One phenylalanine stood apart at this site: it lay in a loop, while three others sat on helices. The target was a saposin B-type domain-containing protein from the hookworm Ancylostoma, and the binder a helical miniprotein of 76 residues. No binding was measured, and every structure and outcome here is a computed prediction.

Target sequence: MKGIIVFLVLLCMITPTNQNDCETCLFVMSGYEMFPAVFPTLTGKKLEDFTCSEAKRHRKSEKLCHKLIKEVTQSKTLAKKLKEDYNKETIVYDFCKSELSEKYCP

Starting binder: EKEELEEELAEFDIDDPKYKEKLEKLKKHFQRRINRLESRSGELDPSVVERVKRYFSQWLSAVESAIEAAEEAEEQ

Each step was made on the reference, meaning the best design so far, and compared with it. The first reference was the starting binder, which could not be placed reliably on the target.

Step 1 tried R36E/L44Y, reversing a charge in the binder's helix 2 and putting an aromatic ring in the following loop. Neither Arg36 nor Leu44 had a known partner. Predicted binding was impaired. The placement stayed uncertain, leaving no contacts to explain the loss, and the pair was dropped.

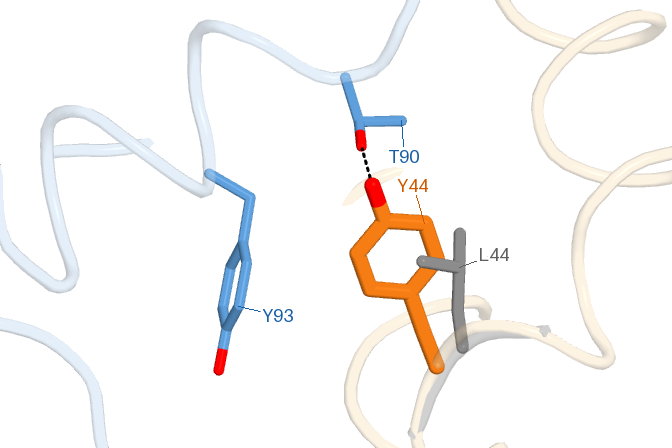
L44Y near target Thr90 and Tyr93, with the old binder laid onto the new pose, the old side chain gray, the new one orange and target residues blue. Dashes in these pictures mark polar contacts in a single prediction; only those that persist from model to model count as bonds in the text.

Step 2, K22E/R36Q, removed two positive charges from helix 2, at positions whose partners were likewise unknown. The binder showed a loss in predicted affinity relative to the reference. Again no dependable pose emerged to suggest why, and the starting sequence stayed.

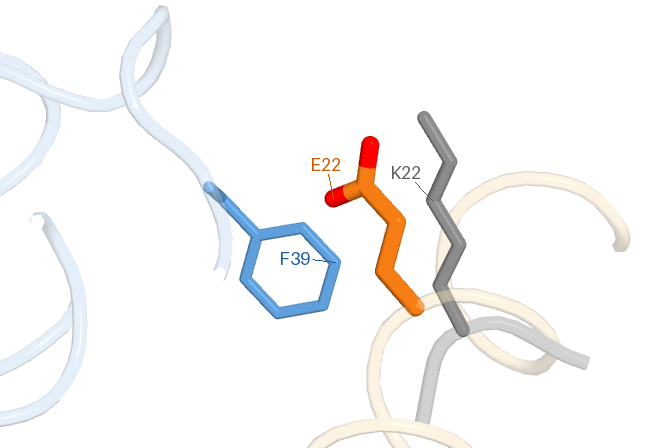
K22E near target Phe39, with the old binder laid onto the new pose.

Step 3 moved to helix 3 with V48Q/A62V, where neither Val48 nor Ala62 had assignable contacts. The pair left the modelled hold on the target far tighter, and a well-defined complex appeared. Gln48 lay against the target's Tyr93, and Val62 against its Glu54. The added side-chain surface may have seated the helix at two distant points, though neither replacement was tested alone. This design became the reference.

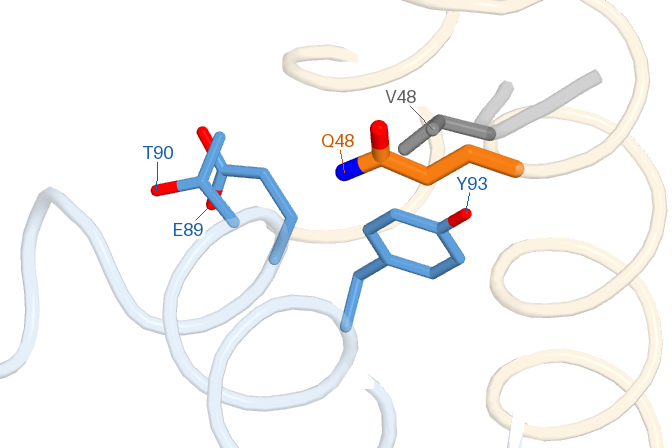
V48Q with target Glu89, Thr90 and Tyr93.

Step 4 was Y55L, in helix 3, where Tyr55 touched the target's Glu23, Leu26, Phe27 and Lys60. I read the prediction as a loss for binding. Leucine kept the two hydrophobic partners but reached neither charged one. Elsewhere the binder's Leu26 lost target Phe39 and its Phe56 lost target Glu89, while its His29 and Arg33 met target Met34. The interface seemed to have shifted unfavorably, and tyrosine stayed.

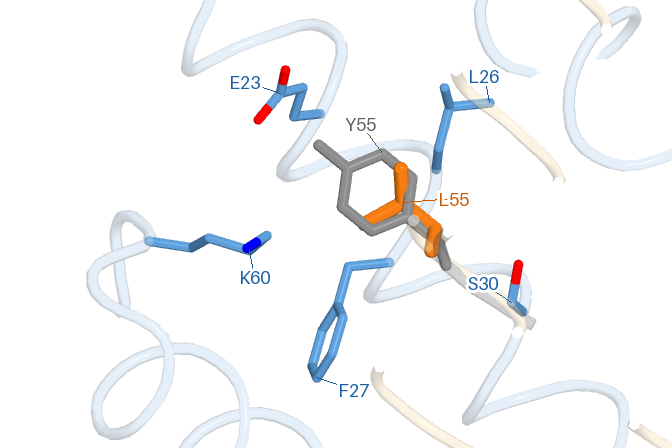
Y55L with target Glu23, Leu26, Phe27 and Lys60.

Step 5 combined E1D/R36Q. At the binder's N-terminus, the backbone of Glu1 hydrogen-bonded to target Arg57. In helix 2, Arg36 formed a salt bridge with target Glu89 and a hydrogen bond to the backbone of target Tyr86. Relative to the reference, the variant was expected to bind far worse, and it could no longer be positioned with confidence. Neutral glutamine cannot form a salt bridge, which made it the likelier cause, but the effects were not separated. Both were discarded.

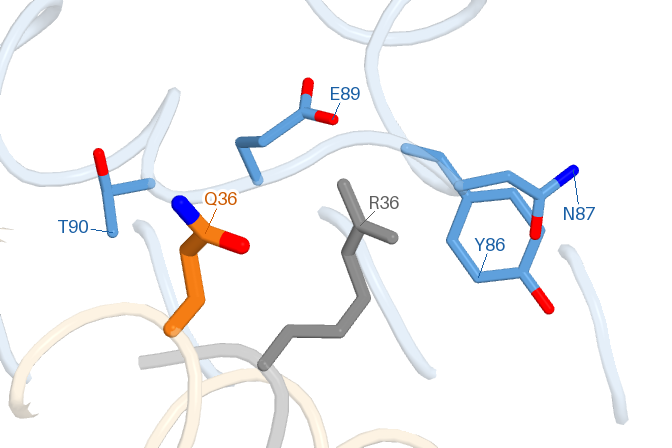
R36Q with target Tyr86, Asn87, Glu89 and Thr90.

Step 6 was L26F/L44I. The binder's Leu26, in helix 2, nestled among the target's Phe35, Val38 and Phe39, and its loop residue Leu44 rested on target Thr90. Computed binding suffered badly, and the pose became unreliable. A rigid ring may have been too bulky for the space leucine filled, although the isoleucine could have contributed. The reference stood.

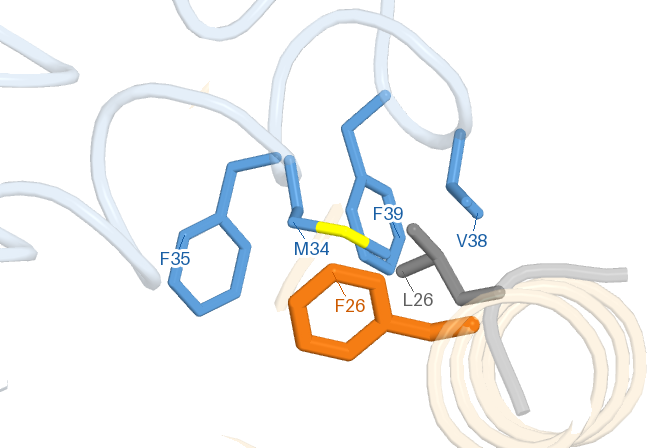
L26F with target Met34, Phe35, Val38 and Phe39.

Step 7 introduced two positive charges with E8R/L23K. Glu8, in helix 1, touched target Phe50 and sat close to the like-charged target Glu54; Leu23, in helix 2, touched target Phe39. Predicted binding was severely impaired. Arg8 did form a salt bridge with Glu54, but it left Phe50 and approached the target's positive Arg57, while Lys23 found no lasting partner. The new ion pair apparently could not repay the lost contact with aromatic rings, and neither replacement was kept.

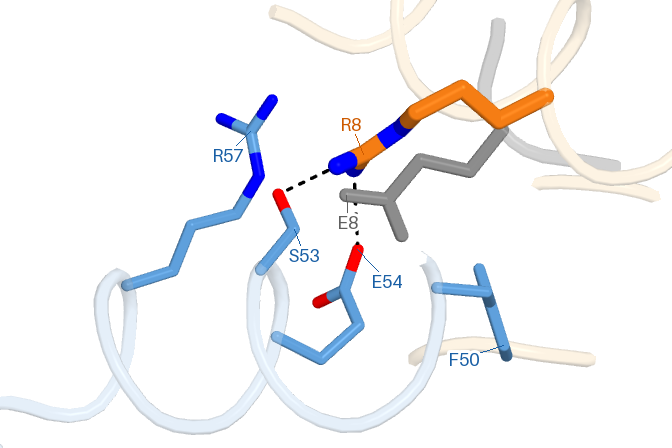
E8R with target Phe50, Ser53, Glu54 and Arg57.

Step 8, E4D, shortened an acidic side chain in helix 1 that only grazed target Arg57. The binder showed rough parity with the reference in predicted affinity. Aspartate grazed the same arginine, and the binder's Asp13 picked up target Phe39. Keeping the charge at so marginal a contact probably changed little, and Glu4 remained.

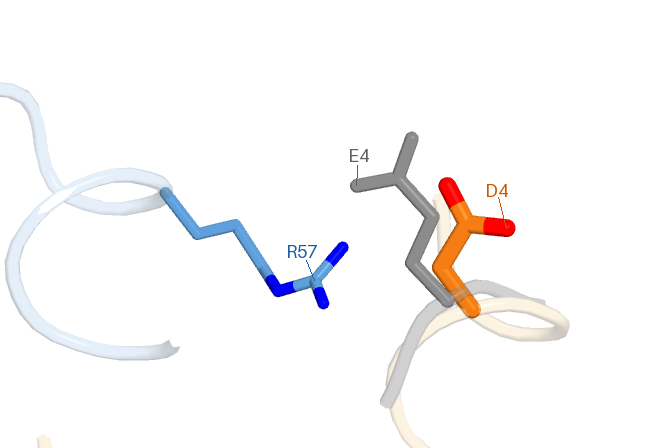
E4D with target Arg57.

Step 9, L26A/R36A, trimmed two helix 2 side chains to methyl groups: the leucine among target Phe35, Val38 and Phe39, and the arginine bound to target Tyr86 and Glu89. This left the modelled hold far looser. Ala26 reached only Val38, Ala36 held nothing consistently, and the binder's Leu37 and Arg40 also let go of Glu89. A hydrophobic anchor and a polar one seemed to have gone together, so their shares were unknown. The pair was rejected.

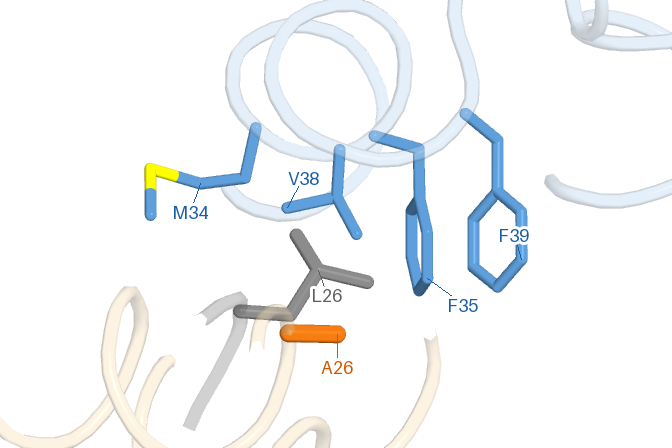
L26A with target Met34, Phe35, Val38 and Phe39.

Step 10 was A66F, toward the far end of helix 3, where Ala66 had no persistent contact with the target. To my eye, the prediction was a gain for binding. Phe66 reached target Phe50, the binder's Phe12 gained target Phe35 and Phe50, and its Glu11 met target Lys46. The ring probably extended an aromatic cluster across a gap that alanine could not span. This became the reference.

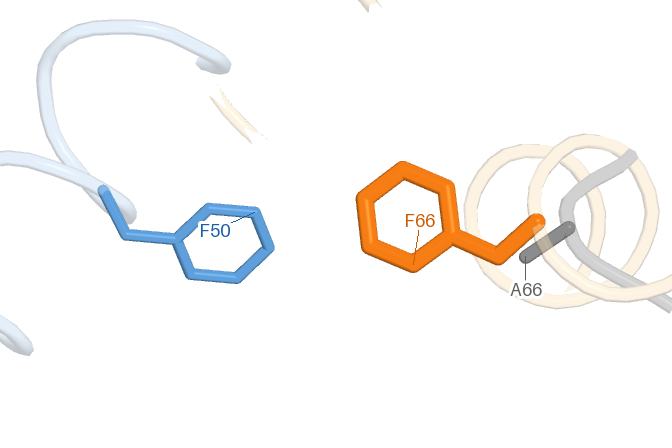
A66F with target Phe50.

Step 11 altered two aromatics in helix 2 through Y19F/F30L. Tyr19 touched target Phe39, and Phe30 covered the target's Gly31, Met34 and Phe35. The variant was expected to bind far worse than the reference. Phe19 kept its partner, but Leu30 retained only Met34, and the binder's Lys25 and Leu26 lost target Val38 and Phe39, respectively. Losing the broad ring at position 30 looked the more likely cause, though the missing hydroxyl of Tyr19 could not be excluded. Both were dropped.

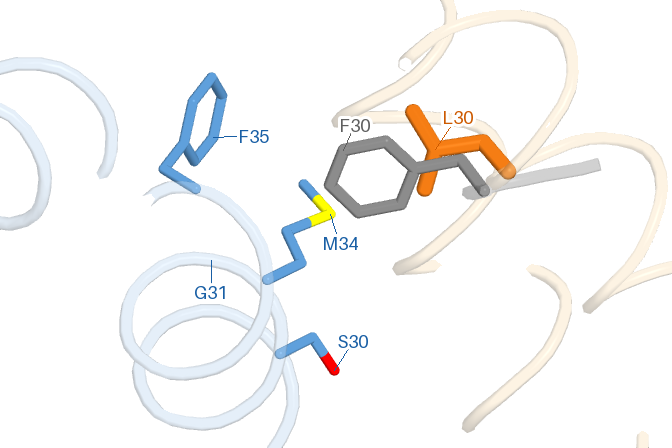
F30L with target Gly31, Met34 and Phe35.

Step 12 tried L37V/Y55L. Leu37, in helix 2, leaned on target Glu89, while Tyr55 had its earlier partners and now hydrogen-bonded to target Glu23. Computed binding was essentially unaffected. Val37 merely brushed target Ile91, and Leu55 touched the target's Glu23, Leu26 and Phe27 without the hydrogen bond. The binder's Arg40 lost its salt bridge to Glu89, but its Arg32 gained one, so losses and gains may have cancelled. The reference did not change.

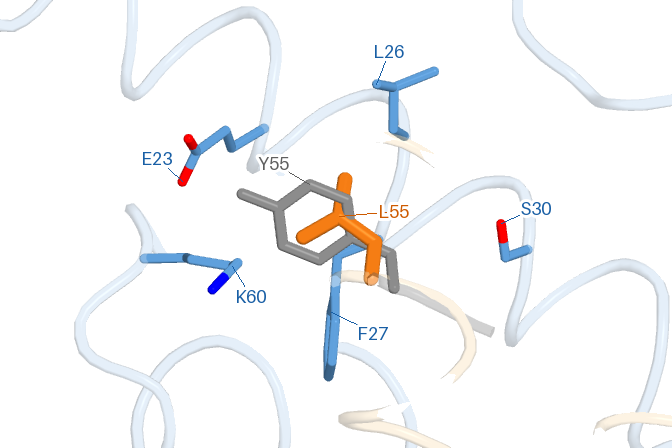
Y55L with target Glu23, Leu26, Phe27 and Lys60.

Step 13 was E1Q/Y55V. The terminal Glu1 by now had no regular partner, and Tyr55 still spanned the target's Glu23, Leu26, Phe27 and Lys60. Predicted binding was improved. Gln1 stayed free, and Val55 touched only Leu26 and Phe27. The binder's His29 gained target Met34, and its Arg33 switched its salt bridge from target Glu89 to target Glu33. Leucine had made similar contacts in step 4 without benefit, so the contacts alone did not explain the gain; valine's compact, branched shape may have fitted better. Both replacements entered the reference.

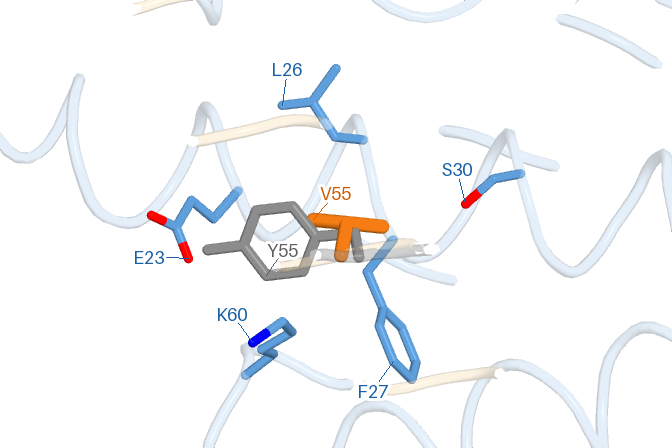
Y55V with target Glu23, Leu26, Phe27 and Lys60.

Step 14, V55Y, restored tyrosine in place of the valine lying on target Leu26 and Phe27, with Gln1 retained. The binder showed a loss in predicted affinity. Tyr55 regained target Glu23 and the binder's Arg33 engaged target Asp85, but the binder's Leu26 and His29 both lost target Met34. This isolated valine as the better residue in this background, perhaps because it let the rest of the interface settle more favorably. Val55 stayed.

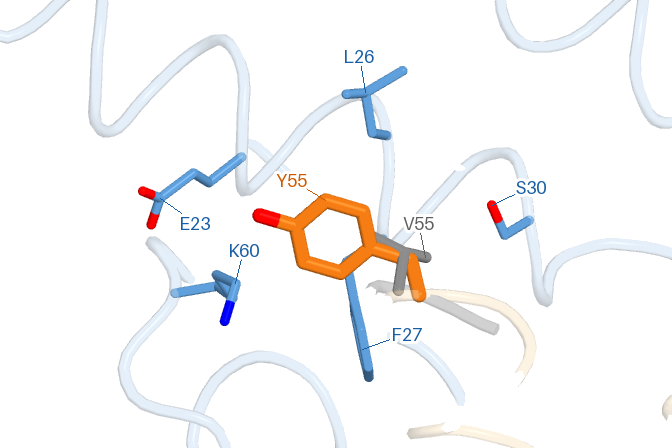
V55Y with target Glu23, Leu26, Phe27 and Lys60.

Step 15, V62Y, enlarged the helix 3 residue resting against target Glu54. The replacement left the modelled hold far looser. Tyr62 left Glu54 to touch and hydrogen-bond with target His58, while the binder's Glu8 lost its contact and hydrogen bond with target Ser53. The ring was probably too large for valine's place and may have disturbed helix 1 as well. Valine was retained.

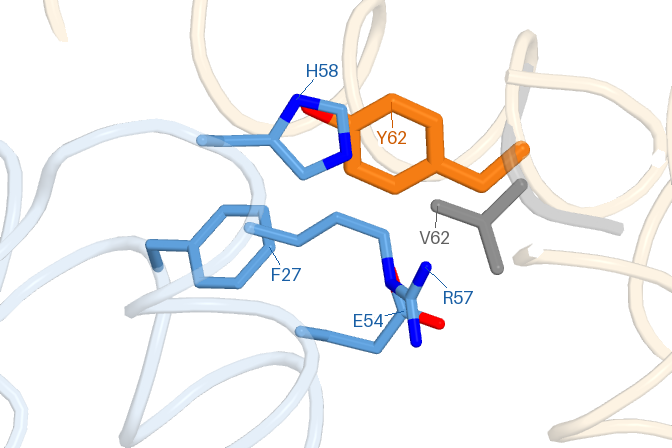
V62Y with target Phe27, Glu54, Arg57 and His58.

Step 16 was L44F, in the loop between helices 2 and 3, where Leu44 touched target Thr90. I took the prediction as a non-event for binding. Phe44 kept Thr90, the binder's Arg51 gained target Glu23, and its Leu37 lost target Glu89. This edge of the interface seemed to have room for a ring but no use for it, so leucine stayed.

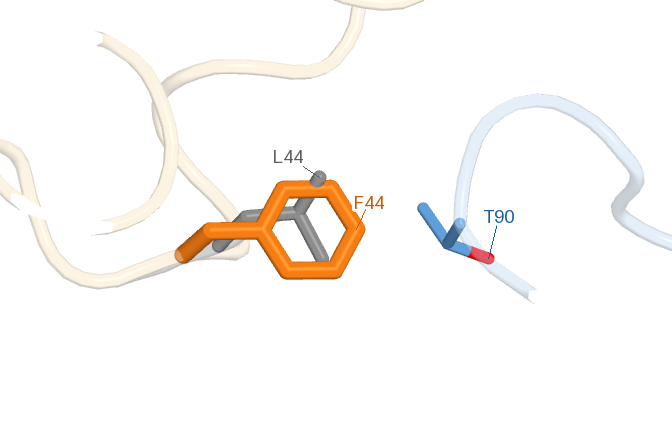
L44F with target Thr90.

The best design overall came from step 13 and carried E1Q/V48Q/Y55V/A62V/A66F. It had a well-defined modelled interface and was predicted to bind far better than the start.

Final binder: QKEELEEELAEFDIDDPKYKEKLEKLKKHFQRRINRLESRSGELDPSQVERVKRVFSQWLSVVESFIEAAEEAEEQ

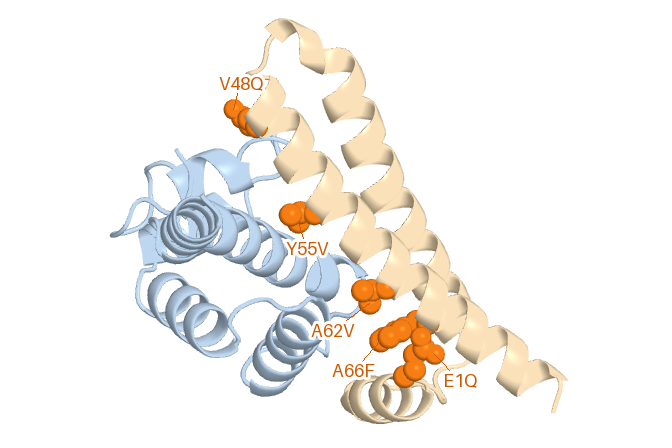
The whole final complex, with the target pale blue, the binder pale orange and side chains that differ from the start as orange spheres.

The predictions favored a binder that covered the target's Met34, Phe35, Val38, Phe39 and Phe50 with well-fitted hydrophobic side chains. In the binder, these were Phe12, Tyr19, Leu23, Leu26, Phe30 and Phe66, with the ring at position 66 supported by a single replacement. Binder Trp59, never varied, lay across the target's Phe27, Gly31, Phe35 and Phe50. Beside it, compact valines were favored at position 55, against target Leu26 and Phe27, and at position 62, against target Glu54. Around this core, the models placed binder Arg36 and Arg40 by target Glu89, Arg33 by target Glu33, Arg54 by target Glu23, and Gln48 on target Tyr93.

The predictions argued against tyrosine at binder position 62 and, once valine was available, at 55. They also disfavored designs that removed Arg36, resized Leu26, shrank Phe30 or put positive charges at 8 and 23, although all of that evidence came from paired replacements. Positions 4 and 44 tolerated aspartate and phenylalanine, respectively. A new salt bridge or hydrogen bond did not rescue predicted binding when it came at the expense of a close nonpolar fit.